Fitting a nanobody to a TipAS antibiotic-recognition domain

The target, a TipAS antibiotic-recognition domain-containing protein from Planctomycetia, posed a mixed chemical problem. Its site combined helices bearing both nonpolar and charged side chains with an extended, acidic N-terminal segment. A binder had to cover the greasy surface while accommodating the charges and exposed backbone around it. The structures and outcomes described here were all computed, so however reasonable an effect seems, it remains a prediction.

Target sequence: MNDAEIIPRSYQKWRECITVRCGFPLTRSFVTARLEELRNPKHPKTSEFAQKYGSEYLQQVISWFEQAERSAS

Starting nanobody: QVQLVESGGGLVQAGGSLRLSCAASGFISGINVMYWYRQAPGKEREWVAAIRLSSGSTRYADSVKGRFTISRDNAKNTVYLQMNSLKPEDTAVYYCNVFILKSGAQIYEYWGQGTQVTVSA

The two are predicted to dock like this:
């Protein structure tokens, strides 16, 4: 079957993928949990993400979660 | 890994009905919304219906509203597409589809193999 990685390149596309396509609301608790993991370079999944997509994109995704955190209720 | 398997397709006369199933297996705890798409020969894939698994909330493409109903059985990790009042223009391969958010903020899209629906005049 046709499996595809989706690599958003803007905040709006990224937010749409998370909230609409994946179906996860960007609540404060959800965002906080994701940021704690992503900001930990020793976490196996964070290091795997950085190795696969690069540290620059990891920082971009962190900044998108931080932007969402400022908007969360 | 997520695996999606469609079934229930077949040949039916216009005005008839079919019920499609999509069974999900593997990393299914990450699935929140399941989609049906279809692709007729020589055409682009088009969205048909969606269901949010937690609430049962549904949405439909205009071309199928009132004729198709998407439903779920969470115990079986399966969604269904009940297709009534079928028309020849509904002839297509029907696919189920999900987006998954994995740890580390990875986004993946998965498709089933599809099931053929043929509606004869």
């Amino acid at each position: 079957m046709n499996d595809a990685e989706i690599i958003p390149r803007s905040y709006q596309k990224w937010r749409e993928c998370i909230t609409v396509r994946c179906g996860f609301p960007l609540t404060r608790s959800f965002v906080t949990a994701r940021l704690e993991e992503l900001r930990n370079p020793k976490h196996p999944k964070t290091s795997e993400f950085a190795q696969k997509y690069g540290s620059e994109y990891l920082q971009q995704v962190i900044s998108w979660f931080e932007q969402a955190e400022r908007s969360a209720s | 890994q997520v695996q999606l398997v469609e079934s229930g397709g077949g040949l039916v006369q216009a005005g008839g009905s079919l019920r499609l199933s999509c069974a999900a297996s593997g990393f299914i705890s990450g699935i929140n919304v399941m989609y049906w798409y279809r692709q007729a020969p020589g055409k682009e894939r088009e969205w048909v219906a969606a269901i949010r698994l937690s609430s049962g909330s549904t949405r439909y493409a205009d071309s199928v509203k009132g004729r198709f109903t998407i439903s779920r059985d969470n115990a079986k990790n399966t969604v269904y597409l009940q297709m009534n009042s079928l028309k020849p223009e509904d002839t297509a391969v029907y696919y189920c589809n999900v987006f998954i958010l994995k740890s580390g903020a990875q986004i993946y899209e998965y498709w089933g193999q599809g099931t053929q629906v043929t509606v004869s005049a």

Residues are numbered sequentially along each chain, without an antibody numbering scheme. In the starting model, the nanobody's CDR3 loop paired with the backbone of target Ala4 and Ile6 and reached across the helices, while CDR1 and CDR2 met the stretch from target Val20 to Phe24. Each mutant was made from, and compared with, the best design so far, called the incumbent.

Leu101→Val, in CDR3, was predicted to bind more weakly. Leucine had rested against target Ile18, Cys22 and Phe24, whereas valine retained only Cys22. Both are hydrophobic, so the shorter reach was the likely cause.

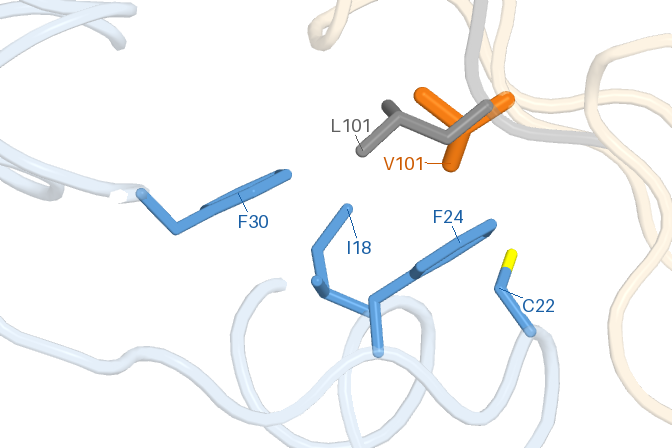
Leu101→Val beside target Ile18, Cys22 and Phe24, with the old side chain gray, the new one orange and target residues blue. Only one of the repeated predictions is pictured each time, with dashes for its possible hydrogen bonds; the description keeps to bonds found in a majority of the models.

Glu109→Tyr, farther along CDR3, gave a predicted loss. The backbone hydrogen bond to target Ala4 and the contact with Ile6 survived, and tyrosine added packing against Ala4. However, binder Ile107 drew away from target Ile18, suggesting that the ring was accommodated at a neighbor's expense.

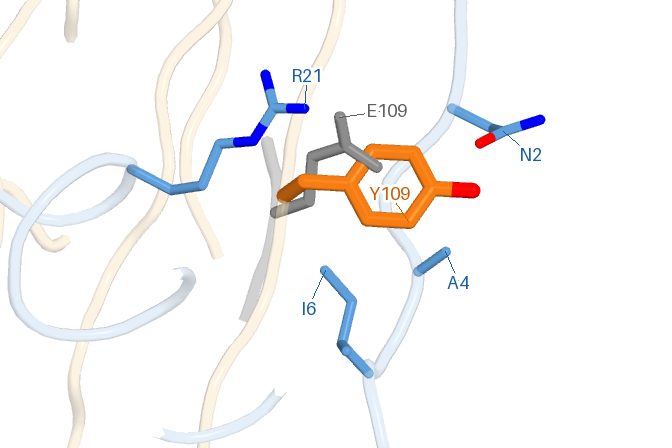
Glu109→Tyr with target Ala4, Ile6 and Arg21.

For Ile107→Val in CDR3, predicted binding was far weaker. The residue kept its backbone bond and packing with target Ile6, but exchanged Pro8 and Ile18 for Cys17 and Cys22. Binder Glu109 also lost its packing on target Ile6. Removing one carbon apparently upset a close nonpolar fit.

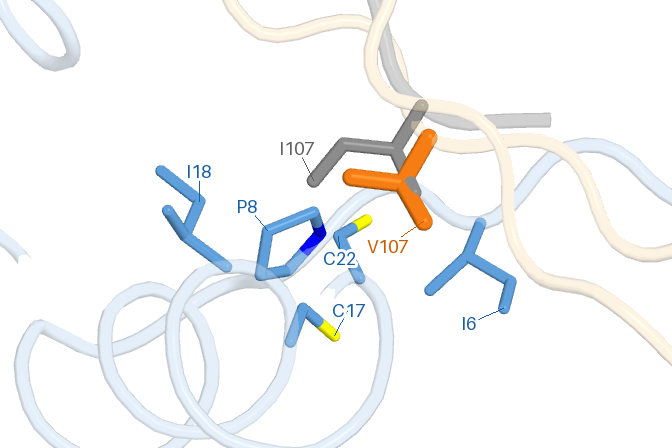
Ile107→Val among target Ile6, Pro8, Cys17, Ile18 and Cys22.

Phe99→Tyr, also in CDR3, left predicted binding essentially unchanged. The ring still lay against target Ile6, Arg21 and Cys22, and now touched Cys17 too. The added hydroxyl found no hydrogen-bond partner on the target, which may explain why it brought no benefit.

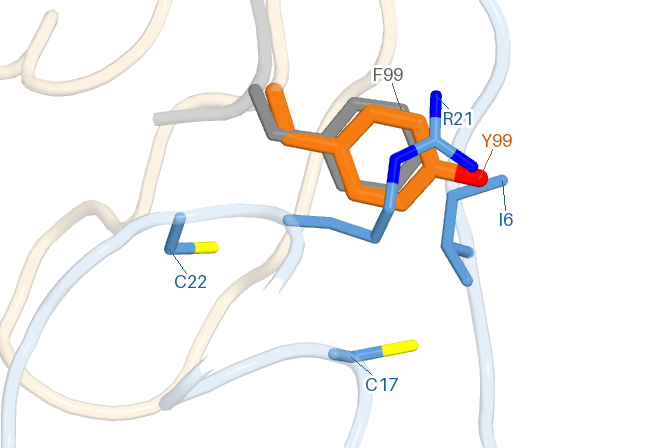
Phe99→Tyr with target Ile6, Cys17, Arg21 and Cys22.

Asn97→Ser, at the base of CDR3, was predicted to destabilize the complex. Asparagine had only grazed target Arg21, and serine made no lasting contact with the target. So faint a contact explained little, although the longer amide may have offered arginine a polar partner that serine could not.

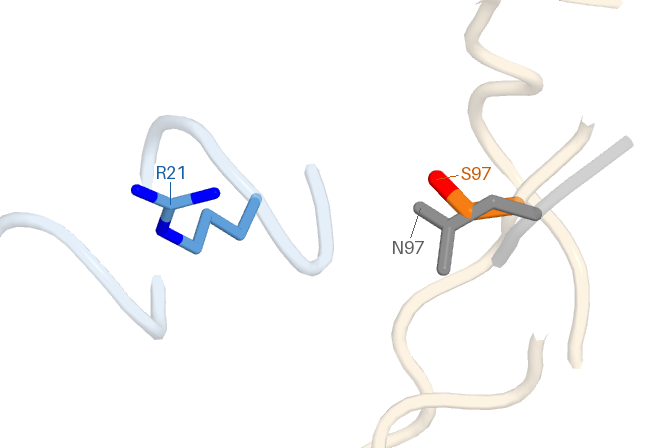
Asn97→Ser near target Arg21.

The CDR3 edit Tyr108→Gly had a neutral predicted effect. Tyrosine had hydrogen-bonded to target Glu5 and Lys52 and leaned on Glu5, while glycine merely brushed Ala4 and Ile6. Those bonds seemed to be worth little, as is common where water competes for the same groups.

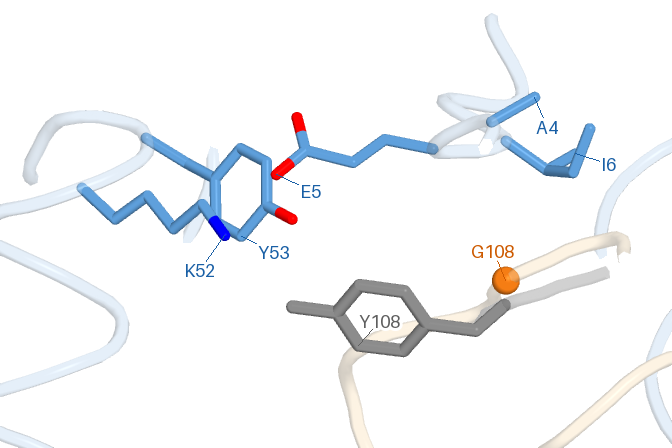
Tyr108→Gly with target Ala4, Glu5, Ile6 and Lys52.

With Arg52→Leu in CDR2, the predicted effect was negative. Arginine had donated a hydrogen bond to the backbone of target Gly23. Leucine has no side-chain donor and scarcely reached that residue, so the backbone oxygen probably lost a useful partner.

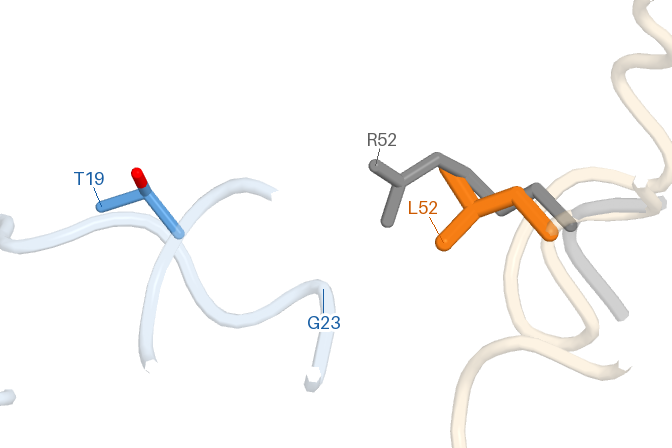
Arg52→Leu near target Thr19 and Gly23.

Leu101→Glu produced a large predicted loss. The mutant could not be placed on the target with confidence, so its contacts could not be read. A plausible cause was the cost of pushing a carboxylate into the nonpolar patch formed by target Ile18, Cys22 and Phe24.

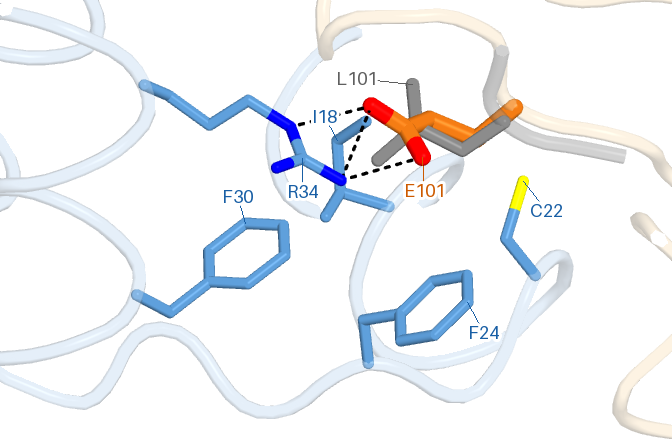
Leu101→Glu with target Ile18, Cys22, Phe24, Phe30 and Arg34.

Tyr35→Trp, in CDR1, was predicted to bind more tightly. Tyrosine had hydrogen-bonded to the backbone of target Val20. Tryptophan bonded to the backbone of Arg21 instead and lay against both residues, so the broader indole probably helped by covering more surface while still supplying a donor. Binder Phe99 lost contact with target Ile6, but the mutant became the incumbent.

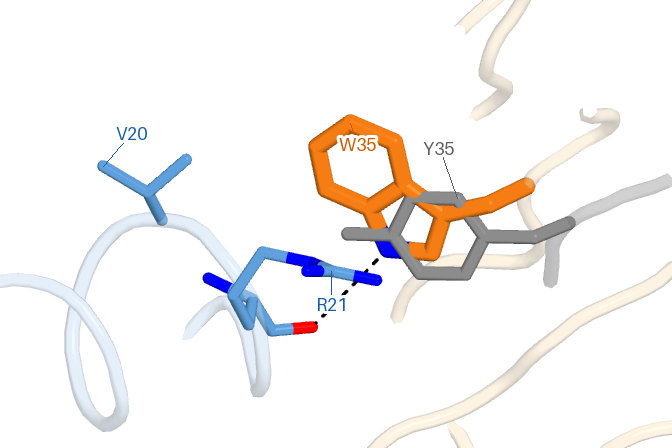
Tyr35→Trp beside target Val20 and Arg21.

On this background, Glu109→Val weakened predicted binding. Valine preserved the backbone bond to target Ala4 and the packing on Ile6. Elsewhere, a hydrogen bond that the incumbent made between binder Asn97 and target Arg21 disappeared, hinting at an indirect cost around the arginine.

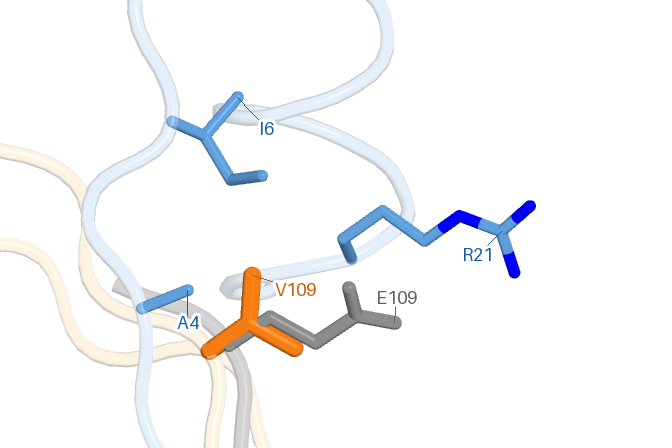
Glu109→Val with target Ala4, Ile6 and Arg21.

The predicted effect of Asn32→Asp in CDR1 was negative. Asparagine had sat against target Phe24, but aspartate gave up that contact and only skimmed Cys22 and Gly23. Although similar in shape, a carboxylate is harder to strip of water and probably suited this aromatic ring and the nearby backbone oxygens poorly.

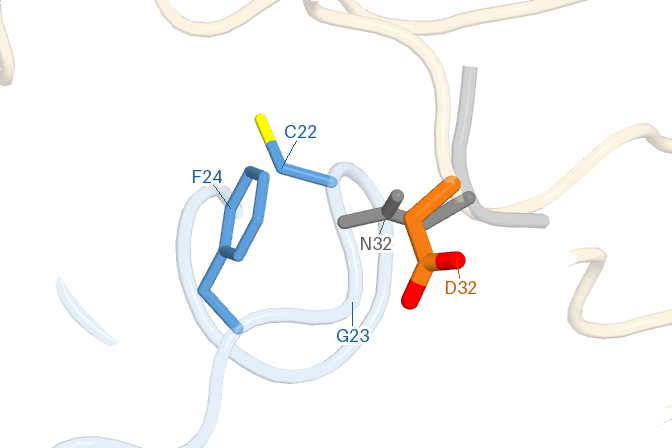
Asn32→Asp near target Cys22, Gly23 and Phe24.

Phe99→Met was predicted to stabilize the complex. Methionine touched the same target residues as phenylalanine had in the incumbent: Cys17, Arg21 and Cys22. Binder Tyr108 gained a hydrogen bond to target Glu5, and binder Ile107 lost contact with target Cys17. These shifts did not clearly explain the result, though a flexible thioether may have fitted better than either aromatic ring. The new incumbent carried Tyr35→Trp + Phe99→Met.

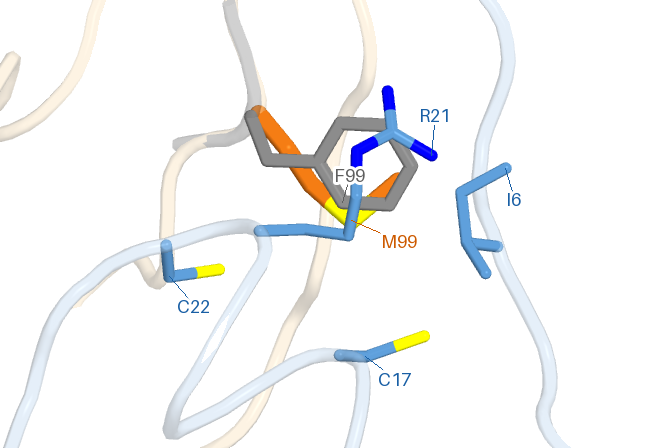
Phe99→Met with target Cys17, Arg21 and Cys22.

Glu109→Leu made little difference to predicted binding. In this incumbent, glutamate formed a salt bridge with target Arg21. Leucine gave it up but kept the backbone bond to Ala4 and the packing on Ile6. Binder Arg45 and Trp111 gained contact with target Met1, while Trp111 lost a backbone bond to target Asn2. The charge thus appeared dispensable, with the new packing perhaps compensating, and glutamate was retained.

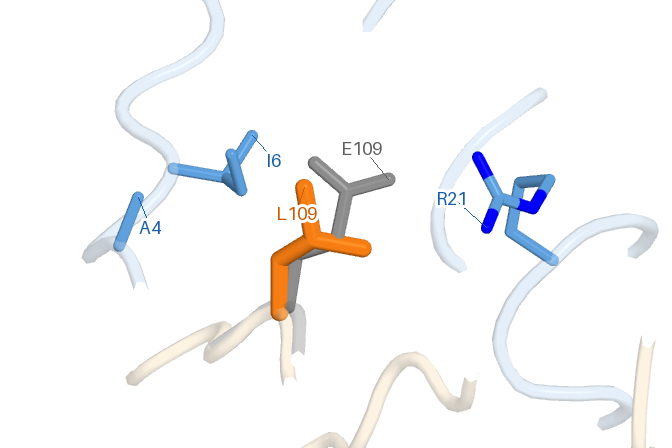
Glu109→Leu with target Ala4, Ile6 and Arg21.

Tyr108→Met brought a predicted gain. The hydrogen bonds to target Glu5 and Lys52 gave way to packing along Asp3, Ala4 and Glu5. New hydrogen bonds also joined the backbone of binder Gly104 to target Arg34, and binder Gln106 to target Tyr53. Since glycine had matched tyrosine here, the gain probably came from broader contact with the strand and a better-seated loop. Met108 joined Trp35 and Met99 in the incumbent.

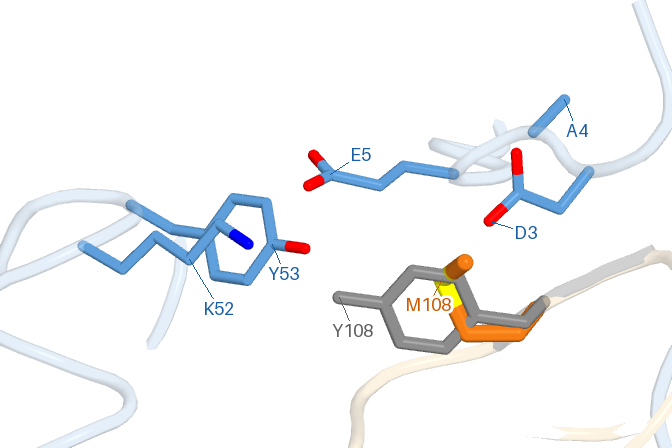
Tyr108→Met with target Asp3, Ala4, Glu5 and Lys52.

After Met108→Trp, predicted binding was about the same. Tryptophan covered the same stretch of the target, Asp3 to Glu5, although the bond from binder Gln106 to target Tyr53 was lost. Covering the strand seemed to matter more than the exact shape of the side chain. Methionine stayed.

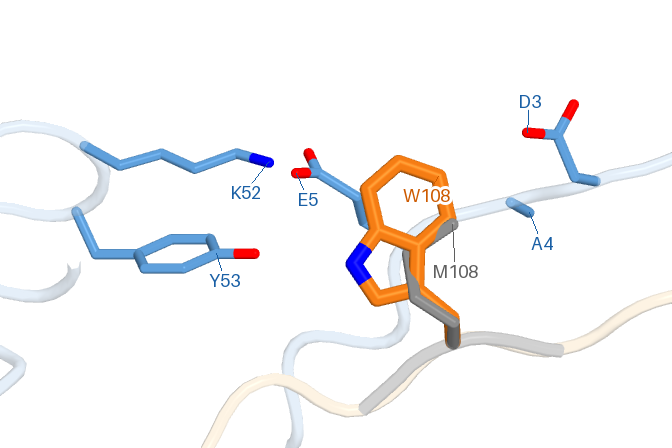
Met108→Trp along target Asp3, Ala4 and Glu5.

Leu101→Val, repeated on the current incumbent, was again predicted to bind more weakly. Leucine now reached target Ile18, Phe24, Phe30 and Arg34, whereas valine met only Cys22 and Phe24. The bond from binder Gly104 to target Arg34 vanished too, suggesting that leucine helped hold the loop in place.

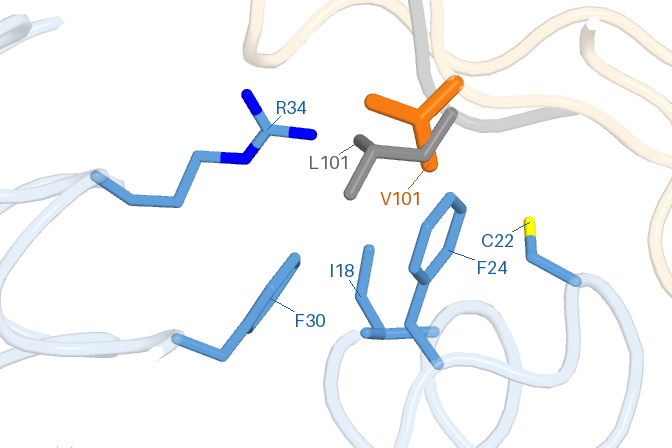
Leu101→Val among target Ile18, Cys22, Phe24, Phe30 and Arg34.

Arg59→Gln, in CDR2, had no appreciable predicted effect. Arginine had made only glancing contact with target Val20, and glutamine made none that persisted, as might be expected at the rim of an interface. A hydrogen bond from binder Tyr37 to target Arg21 was lost without evident cost.

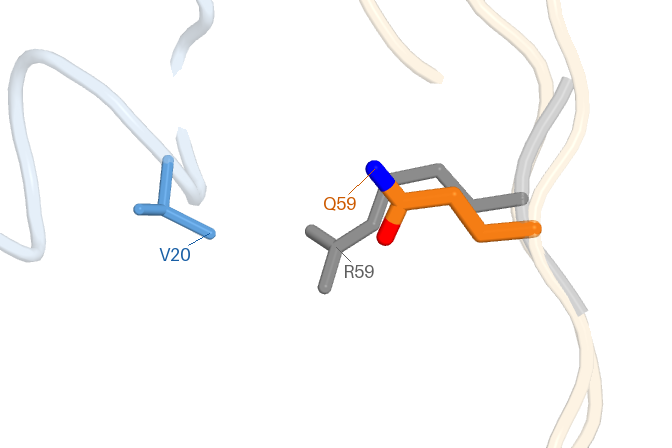
Arg59→Gln near target Val20.

Leu101→Gly was predicted to destabilize the complex greatly. Glycine abandoned the packing on target Ile18, Phe24, Phe30 and Arg34, remaining only loosely near Cys22 and Phe24, and binder Ser103 came away from target Lys45. An unfilled pocket and a floppier loop were the likely causes.

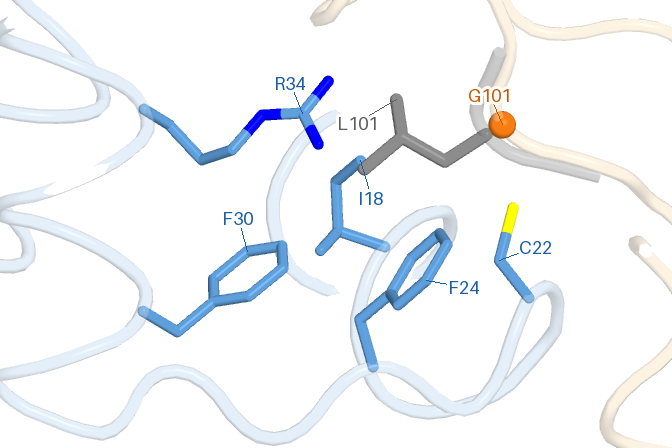
Leu101→Gly with target Ile18, Cys22, Phe24, Phe30 and Arg34.

Ile107→Val gave a predicted loss on this background as well, though a smaller one than before. Valine held on to target Ile6 through both backbone and side chain but no longer reached Pro8 or Ile18. Losing those same partners in both backgrounds pointed to the value of isoleucine's extra length.

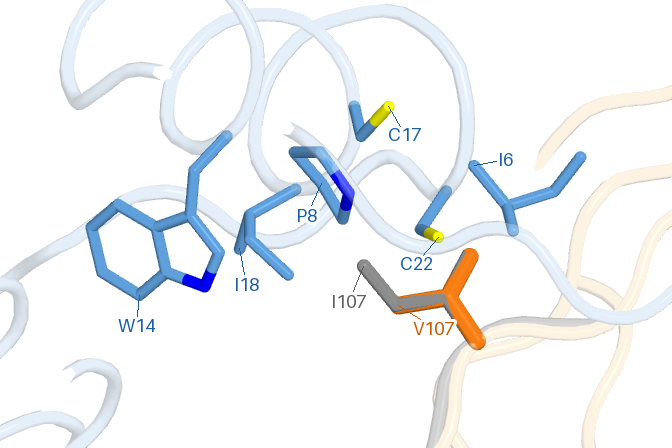
Ile107→Val with target Ile6, Pro8 and Ile18.

The best design overall was therefore Tyr35→Trp + Phe99→Met + Tyr108→Met. It was predicted to bind far more tightly than the starting nanobody, and its interface was modelled with confidence.

Final nanobody: QVQLVESGGGLVQAGGSLRLSCAASGFISGINVMWWYRQAPGKEREWVAAIRLSSGSTRYADSVKGRFTISRDNAKNTVYLQMNSLKPEDTAVYYCNVMILKSGAQIMEYWGQGTQVTVSA

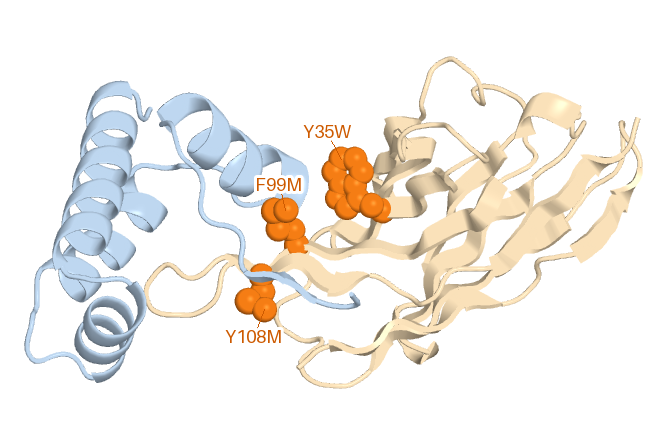
The whole final complex, with the target pale blue, the binder pale orange and the side chains that differ from the start as orange spheres.

The predictions favored a binder whose CDR3 paired with the target's N-terminal backbone and filled the nonpolar surface beside it. Binder Leu101, against target Ile18, Phe24 and Phe30, and binder Ile107, against target Ile6, Pro8 and Ile18, were the positions where edits cost most, and both called for full-sized aliphatic side chains. Around target Cys17 and Val20 to Cys22, the models preferred flexible methionine at binder position 99 and a broad, hydrogen-bonding tryptophan at 35. At binder position 108, methionine or tryptophan lying along the target strand served best.

Among the binder's polar residues, the predictions favored keeping Asn32 beside target Phe24, Arg52 as a donor to the backbone of target Gly23, and Asn97 near target Arg21. Binder position 109 accepted glutamate or leucine, and position 59 tolerated the loss of its charge. The changes to avoid in the binder were shortening residue 101 or 107, placing a negative charge at 101 or 32, and putting tyrosine or valine at 109.